The target is a secoisolariciresinol dehydrogenase-like protein from Pentapetalae.

Target sequence: MVPAKRGSILFTSSICSVTSGDASHAYTASKHAVIGLTKNLCVELGQYGIRVNCISPFTVATPALLNTMGMKEKKEAEEFMCGIANLKETTLEADDIAEAALYLACDESKYVSGLNLVVDGGYSTTNTAMKEGIKKLIVS

Starting minibinder: GILAHLLRIERSVRRLVKKYWDRAKEGLVYVTVVDPDGEEHEIVKPESQLREAIREAWDIIKDQLGFHDFFLIVKSGNRN

Nothing here rests on a binding measurement: every structure and every effect is predicted.

## L6 and D22

What does L6Q/D22G do to the binder? This variant scores level with the parent, the best design so far, so the starting sequence stays. Glutamine reaches target A33 as leucine did, and binder D22 had only a glancing contact with target K5 to lose. Neither original side chain appears essential.

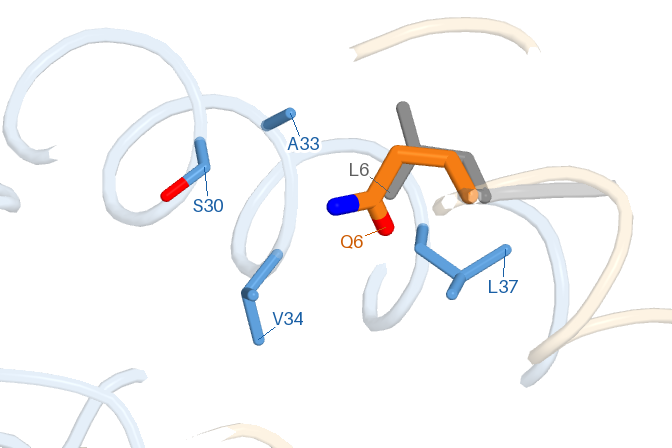
L6Q near target S30, A33, V34 and L37, with the old side chain gray, the new one orange and the target's residues blue. In every panel, a dashed line is a polar contact in that particular model; a bond that most other predictions lack is treated as absent in the text.

## F67 and H68

How does F67Y/H68A fare in the binder's loop? It comes out about even, and the parent stays. The ring at 67 leaves target Y27, L65 and T68 for A64. Position 68 loses its backbone hydrogen bond to target K31, while binder F70 gains one to target T12, so the exchanges may cancel.

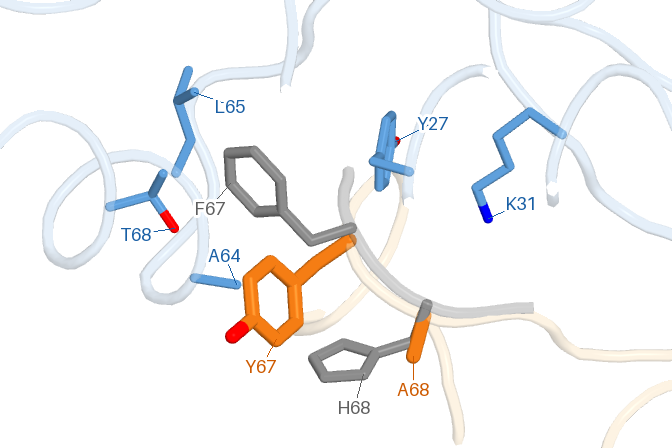
F67Y/H68A with target Y27, K31, A64, L65 and T68.

## R14 and D69

What happens with R14N/D69S? The variant scores above the parent and replaces it. Binder R14 and D69 give up salt bridges to target E44 and K31, and N14 finds no steady partner. S69, however, hydrogen bonds to target T12 through both side chain and backbone.

The binder's strand also shifts by one residue: S69 takes over from F70 opposite target T12, and I73 from V74 opposite target S8. This pairing may explain the gain, though neither change is tested alone.

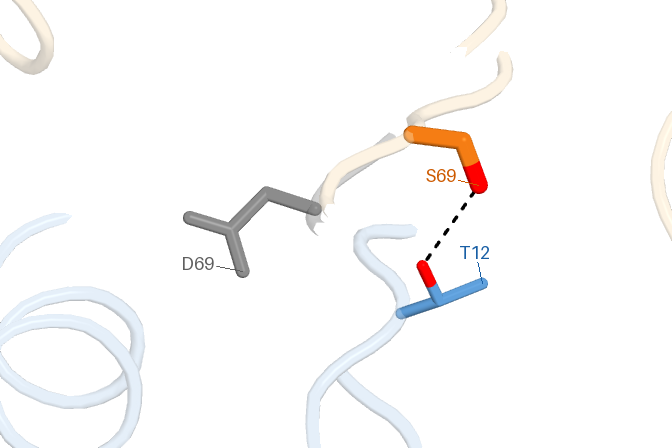
D69S beside target T12, with the old binder laid onto the new pose.

## W21 and G77

Where does W21M/G77M land? Behind the parent in the prediction. In the binder's first helix, W21 lies against target K5, R6, G7, Y48 and I50, whereas methionine keeps only Y48 and the backbone bond to K5. Binder M77 adds contact with target R6, but that probably cannot make up for the broad tryptophan ring.

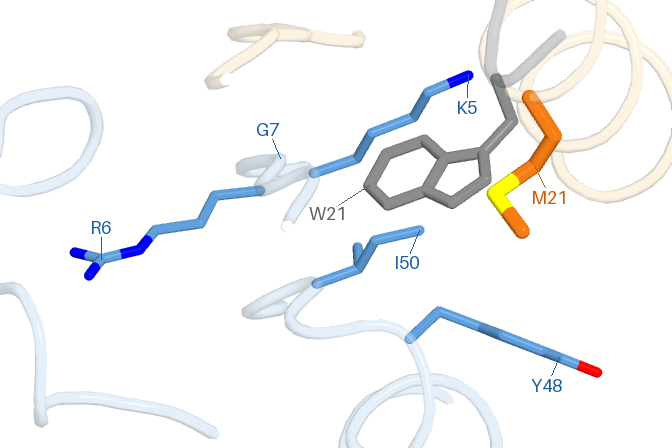
W21M among target K5, R6, G7, Y48 and I50.

## K62 and H68

And K62Y/H68D? This pair scores below the parent. Binder Y62 keeps target A94 and adds T62, while D68 trades histidine's contacts with target S30 and K31 for a salt bridge to K31. Neither looks harmful locally, so the cost may lie elsewhere, as binder R51 loses target C106 and E108.

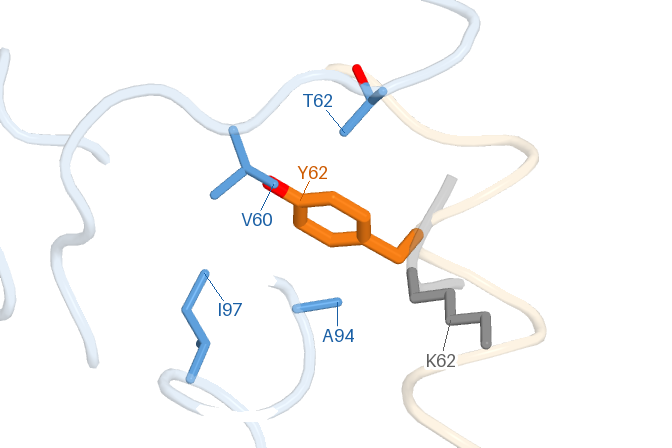
K62Y near target V60, T62, A94 and I97.

## I54 and S76

What is the effect of I54P/S76T? The variant falls far behind in the prediction. Binder position 54 keeps target L102 but loses A105, and nearby W58 loses target A101. Proline lacks the backbone NH that a helix needs and probably distorts the binder's second helix, outweighing the new contact between T76 and target K5.

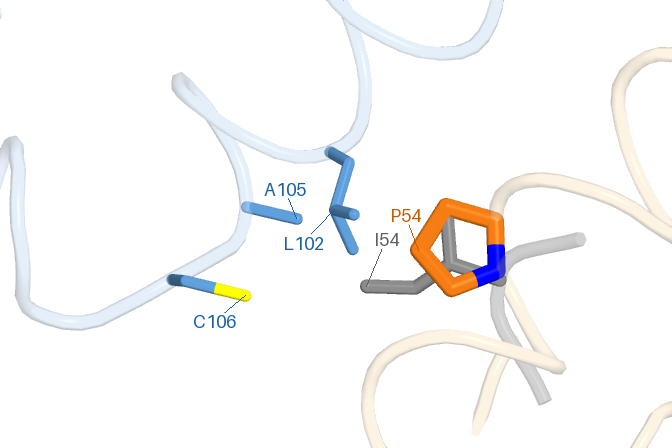
I54P facing target L102, A105 and C106.

## S69 and V74

How does the binder's strand respond to S69E/V74G? It is a large step down, scoring far below the parent. Glutamate only grazes target F11 and T12, and serine's hydrogen bonds are gone. Position 74 has little target contact either way, though a flexible glycine could loosen the strand.

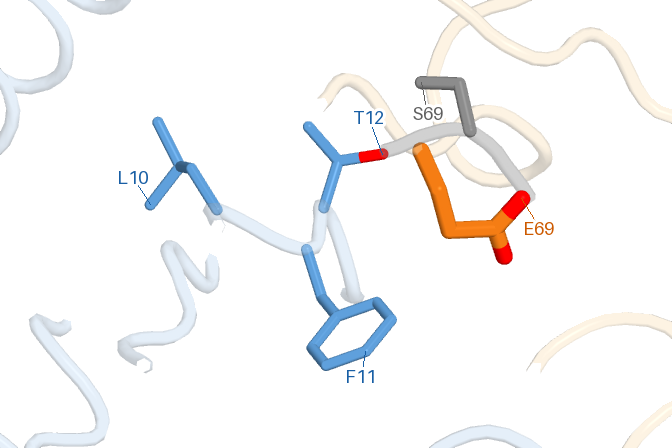
S69E beside target L10, F11 and T12.

## L72 and I73

What comes of L72T/I73Y? The prediction puts it behind the parent. Binder position 72 loses its hydrophobic contact with target I9 and takes over the backbone pairing with S8. Position 73 leaves target S8 and A105 for R6, suggesting that the strand slips out of its favored alignment.

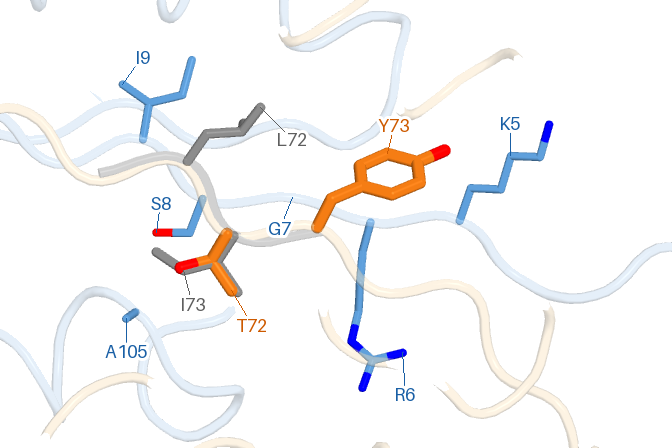
L72T/I73Y with target K5, R6, G7, S8, I9 and A105.

## I54, H68 and G77

How does I54M/H68D/G77M compare? It comes out ahead in the prediction and becomes the parent. Binder M54 keeps target L102 and A105 and also reaches A101. D68 forms a salt bridge with target K31, and M77 rests against target R6 while keeping its backbone pairing with A4.

H68D and G77M each appeared earlier in a losing variant, but with other partners, so the credit cannot be divided. Methionine's longer, flexible chain plausibly suits the hydrophobic helix face opposite 54.

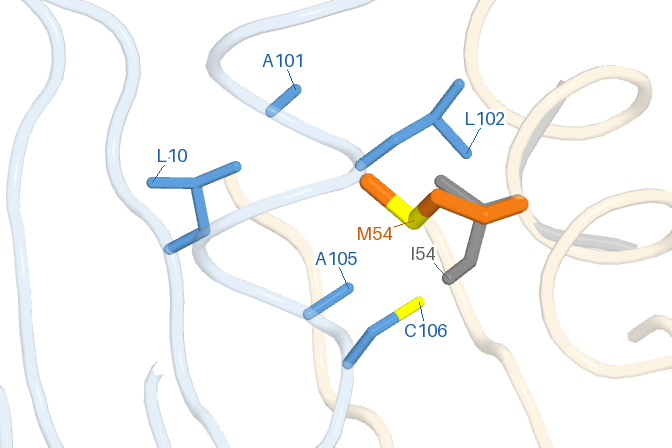
I54M among target L10, A101, L102, A105 and C106.

## V13 and I73

What does V13T/I73E bring? It scores below the parent. Binder position 13 moves from target F11 to I9. E73 keeps the backbone pairing with target S8 and adds hydrogen bonds there, but loses A105. Both changes put polar groups into largely hydrophobic surroundings, a cost the new bonds may not repay.

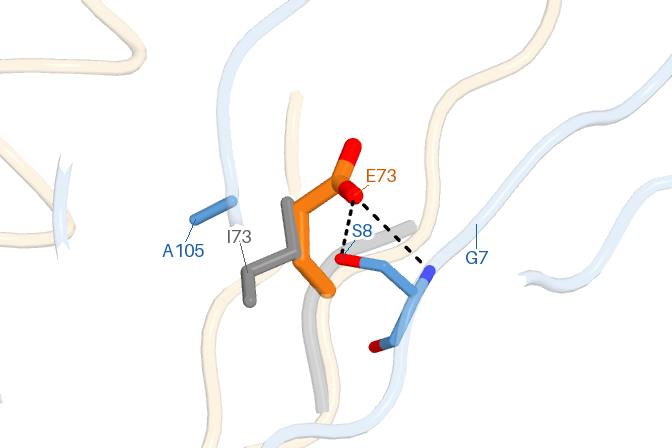
I73E near target G7, S8 and A105.

## I9 and A24

How does the binder take I9Y/A24E? This variant comes out behind in the prediction. Tyrosine touches target F11 and L37 just as isoleucine does, but glutamate loses alanine's contact with target K5 and forms no salt bridge. Binder W21 also loses target I50, and M77 its pairing with target A4, hinting at a disturbed fit around the target's N-terminus.

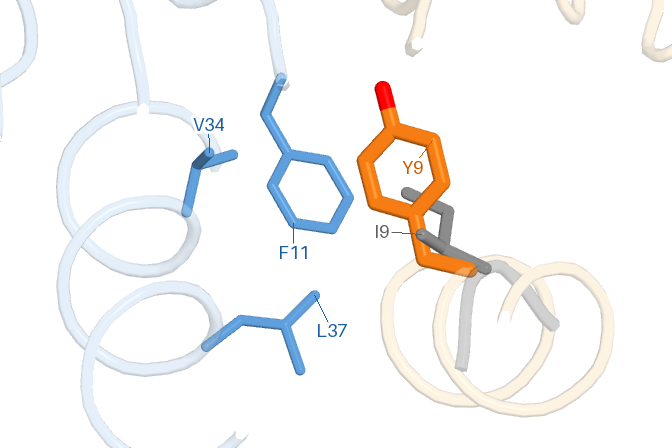
I9Y beside target F11, V34 and L37.

## L50, F71 and S76

What about L50K/F71M/S76N? The trio scores far below the parent. Binder K50 keeps target C106 and gains a salt bridge to D107, and N76 gains contact with target K5. M71 retains the backbone pairing with target L10 but loses the ring's packing against it. That loss may contribute, though the contacts do not explain so large a drop.

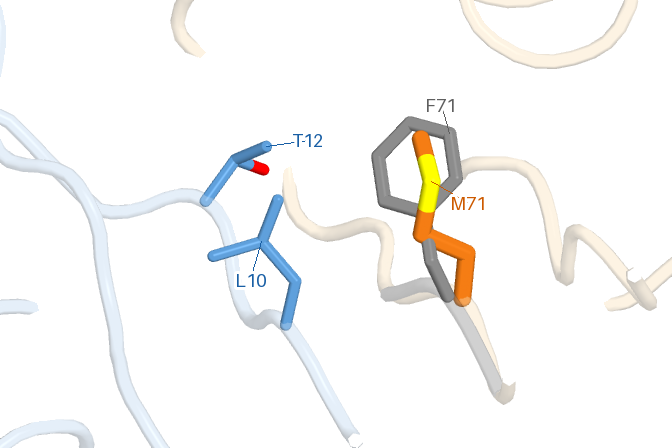
F71M near target L10 and T12.

## V13 and F71

Where does V13I/F71M stand? The prediction places it behind the parent. Binder I13 still meets target F11, but neighboring binder I9 loses target L37, perhaps displaced by the extra bulk. M71 again lacks side-chain contact with target L10, adding to the suspicion that phenylalanine matters here.

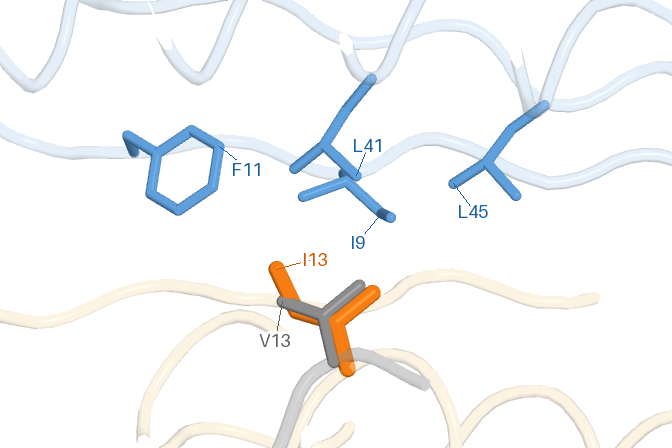
V13I among target I9, F11, L41 and L45.

## G66 and F71

What follows from G66M/F71H? The variant scores below the parent. Binder M66 keeps the backbone bonds to target Y27 and K31 and adds contact with A64 and T68. H71, however, loses the packing against target L10, and binder S69 loses part of its bonding to target T12. A smaller, polar ring seems a poor substitute for phenylalanine.

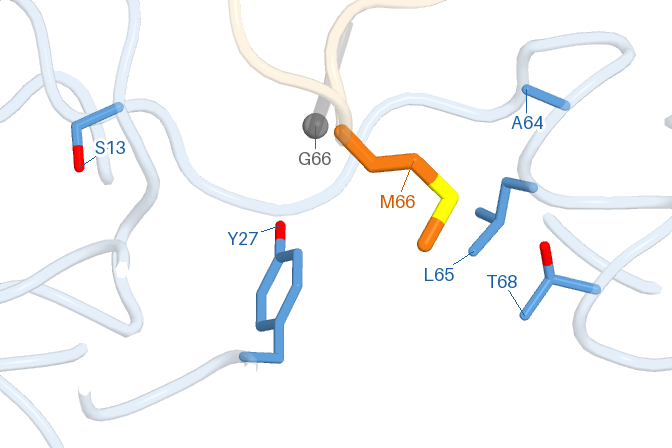
G66M with target S13, Y27, A64, L65 and T68.

## A24 and L65

How do the binder's loops respond to A24I/L65H? The design comes out far behind in the prediction. I24 preserves the contact with target K5, but H65 loses target A94, and adjacent G66 loses its backbone bonds to target Y27 and K31. A hydrophobic residue at 65 may hold this loop in place.

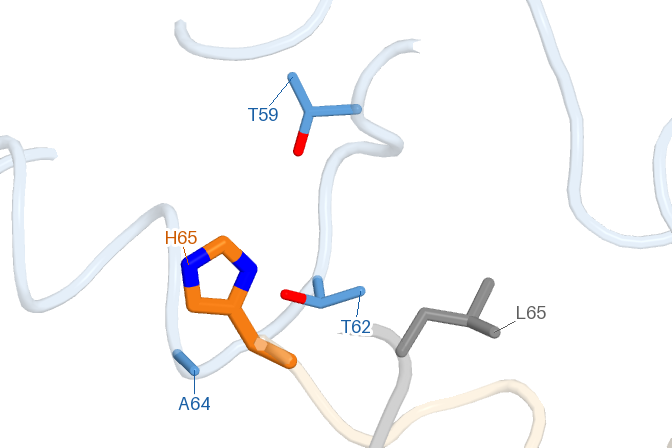
L65H near target T59, T62 and A64, with the old binder laid onto the new pose.

## M54 and W58

What does M54S/W58K do to the binder's second helix? The variant scores far below the parent. Serine only brushes target L102, where methionine spans A101, L102 and A105. Lysine keeps target A98 but loses I97, A101 and tryptophan's hydrogen bond to the A94 backbone. Together they probably leave this hydrophobic face poorly covered.

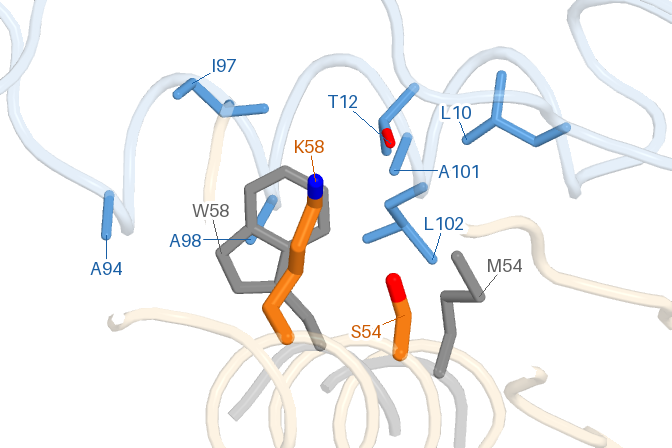
M54S/W58K opposite target L10, T12, A94, I97, A98, A101 and L102.

## D63 and S69

How does D63F/S69T turn out? It finishes behind the parent in the prediction. Binder position 63 exchanges target P63 for A94. T69 keeps a backbone bond to target T12 but loses the strand pairing and side-chain bond there. Threonine also carries a hydroxyl, so its extra methyl may be what spoils the fit.

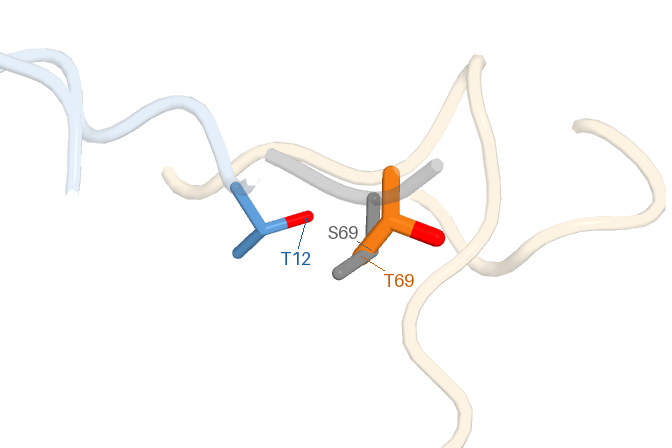
S69T beside target T12.

## I2 and L65

What is the result of I2M/L65I? It scores about the same as the parent, which stays. Binder M2 keeps target A29 and adds S30, while I65 keeps target A94 and adds I97. Both sites seem to accept another hydrophobic side chain, with no evident benefit from the added reach.

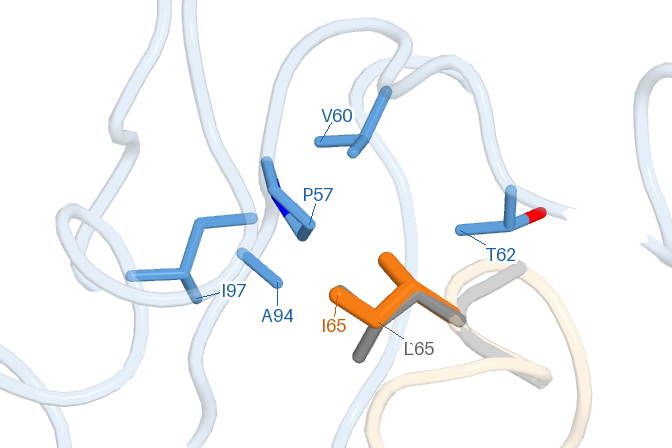
L65I near target P57, V60, T62, A94 and I97.

## W58 and K75

How does W58F/K75V do? It scores below the parent. Binder F58 still covers target I97, A98 and A101, but has no ring NH to bond to the A94 backbone. V75 loses lysine's backbone pairing and packing with target R6, as well as its salt bridge to D107. Either change could account for the decline.

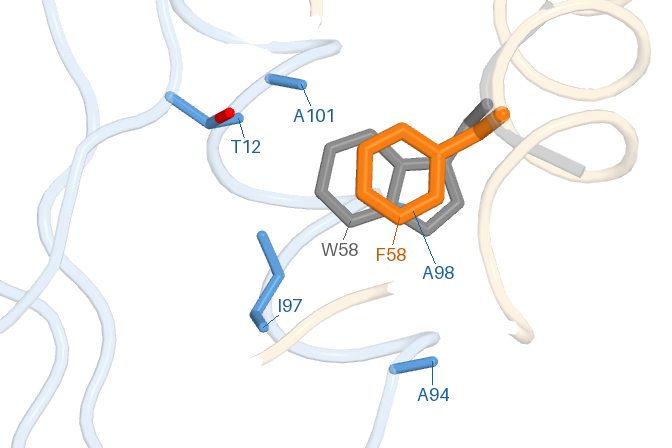
W58F with target T12, A94, I97, A98 and A101.

## What this target wants

The best design overall carries R14N/I54M/H68D/D69S/G77M. It scores above the starting binder, and its interface is predicted with confidence.

Final sequence: GILAHLLRIERSVNRLVKKYWDRAKEGLVYVTVVDPDGEEHEIVKPESQLREAMREAWDIIKDQLGFDSFFLIVKSMNRN

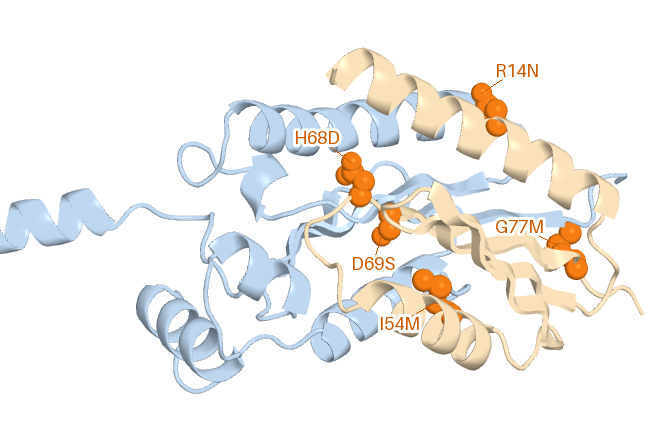
The whole final complex, with the target pale blue, the binder pale orange and the side chains that differ from the start as orange spheres.

The predictions favor a binder strand paired along the target from A4 to T12, flanked by hydrophobic contacts from two helices. Because changes came in groups, preferences at single positions are inferences.

Along the binder's strand, they favor a small serine at 69 bonding to target T12, phenylalanine at 71 against target L10, and aliphatic residues at 72 and 73 against target I9 and A105. Binder K75 extends the pairing and bridges to target D107. At either end, binder D68 against target K31 and M77 against target R6 fit well, though their separate value is unknown.

On the binder's second helix, a long hydrophobic chain at 54 and tryptophan at 58 cover the target helix from A94 to A105, and leucine or isoleucine at loop position 65 also meets target A94. On the first helix, binder I9 and V13 meet target F11, while W21 spreads over target K5, Y48 and I50. Binder positions 2, 6, 22 and 67 look more tolerant.

The predictions disfavor proline in the second helix, larger residues at 69, loss of the rings at 21, 58 and 71, and polar replacements at hydrophobic contacts such as 54, 65 and 73. They also give little reason to add salt bridges at the expense of strand pairing or hydrophobic fit.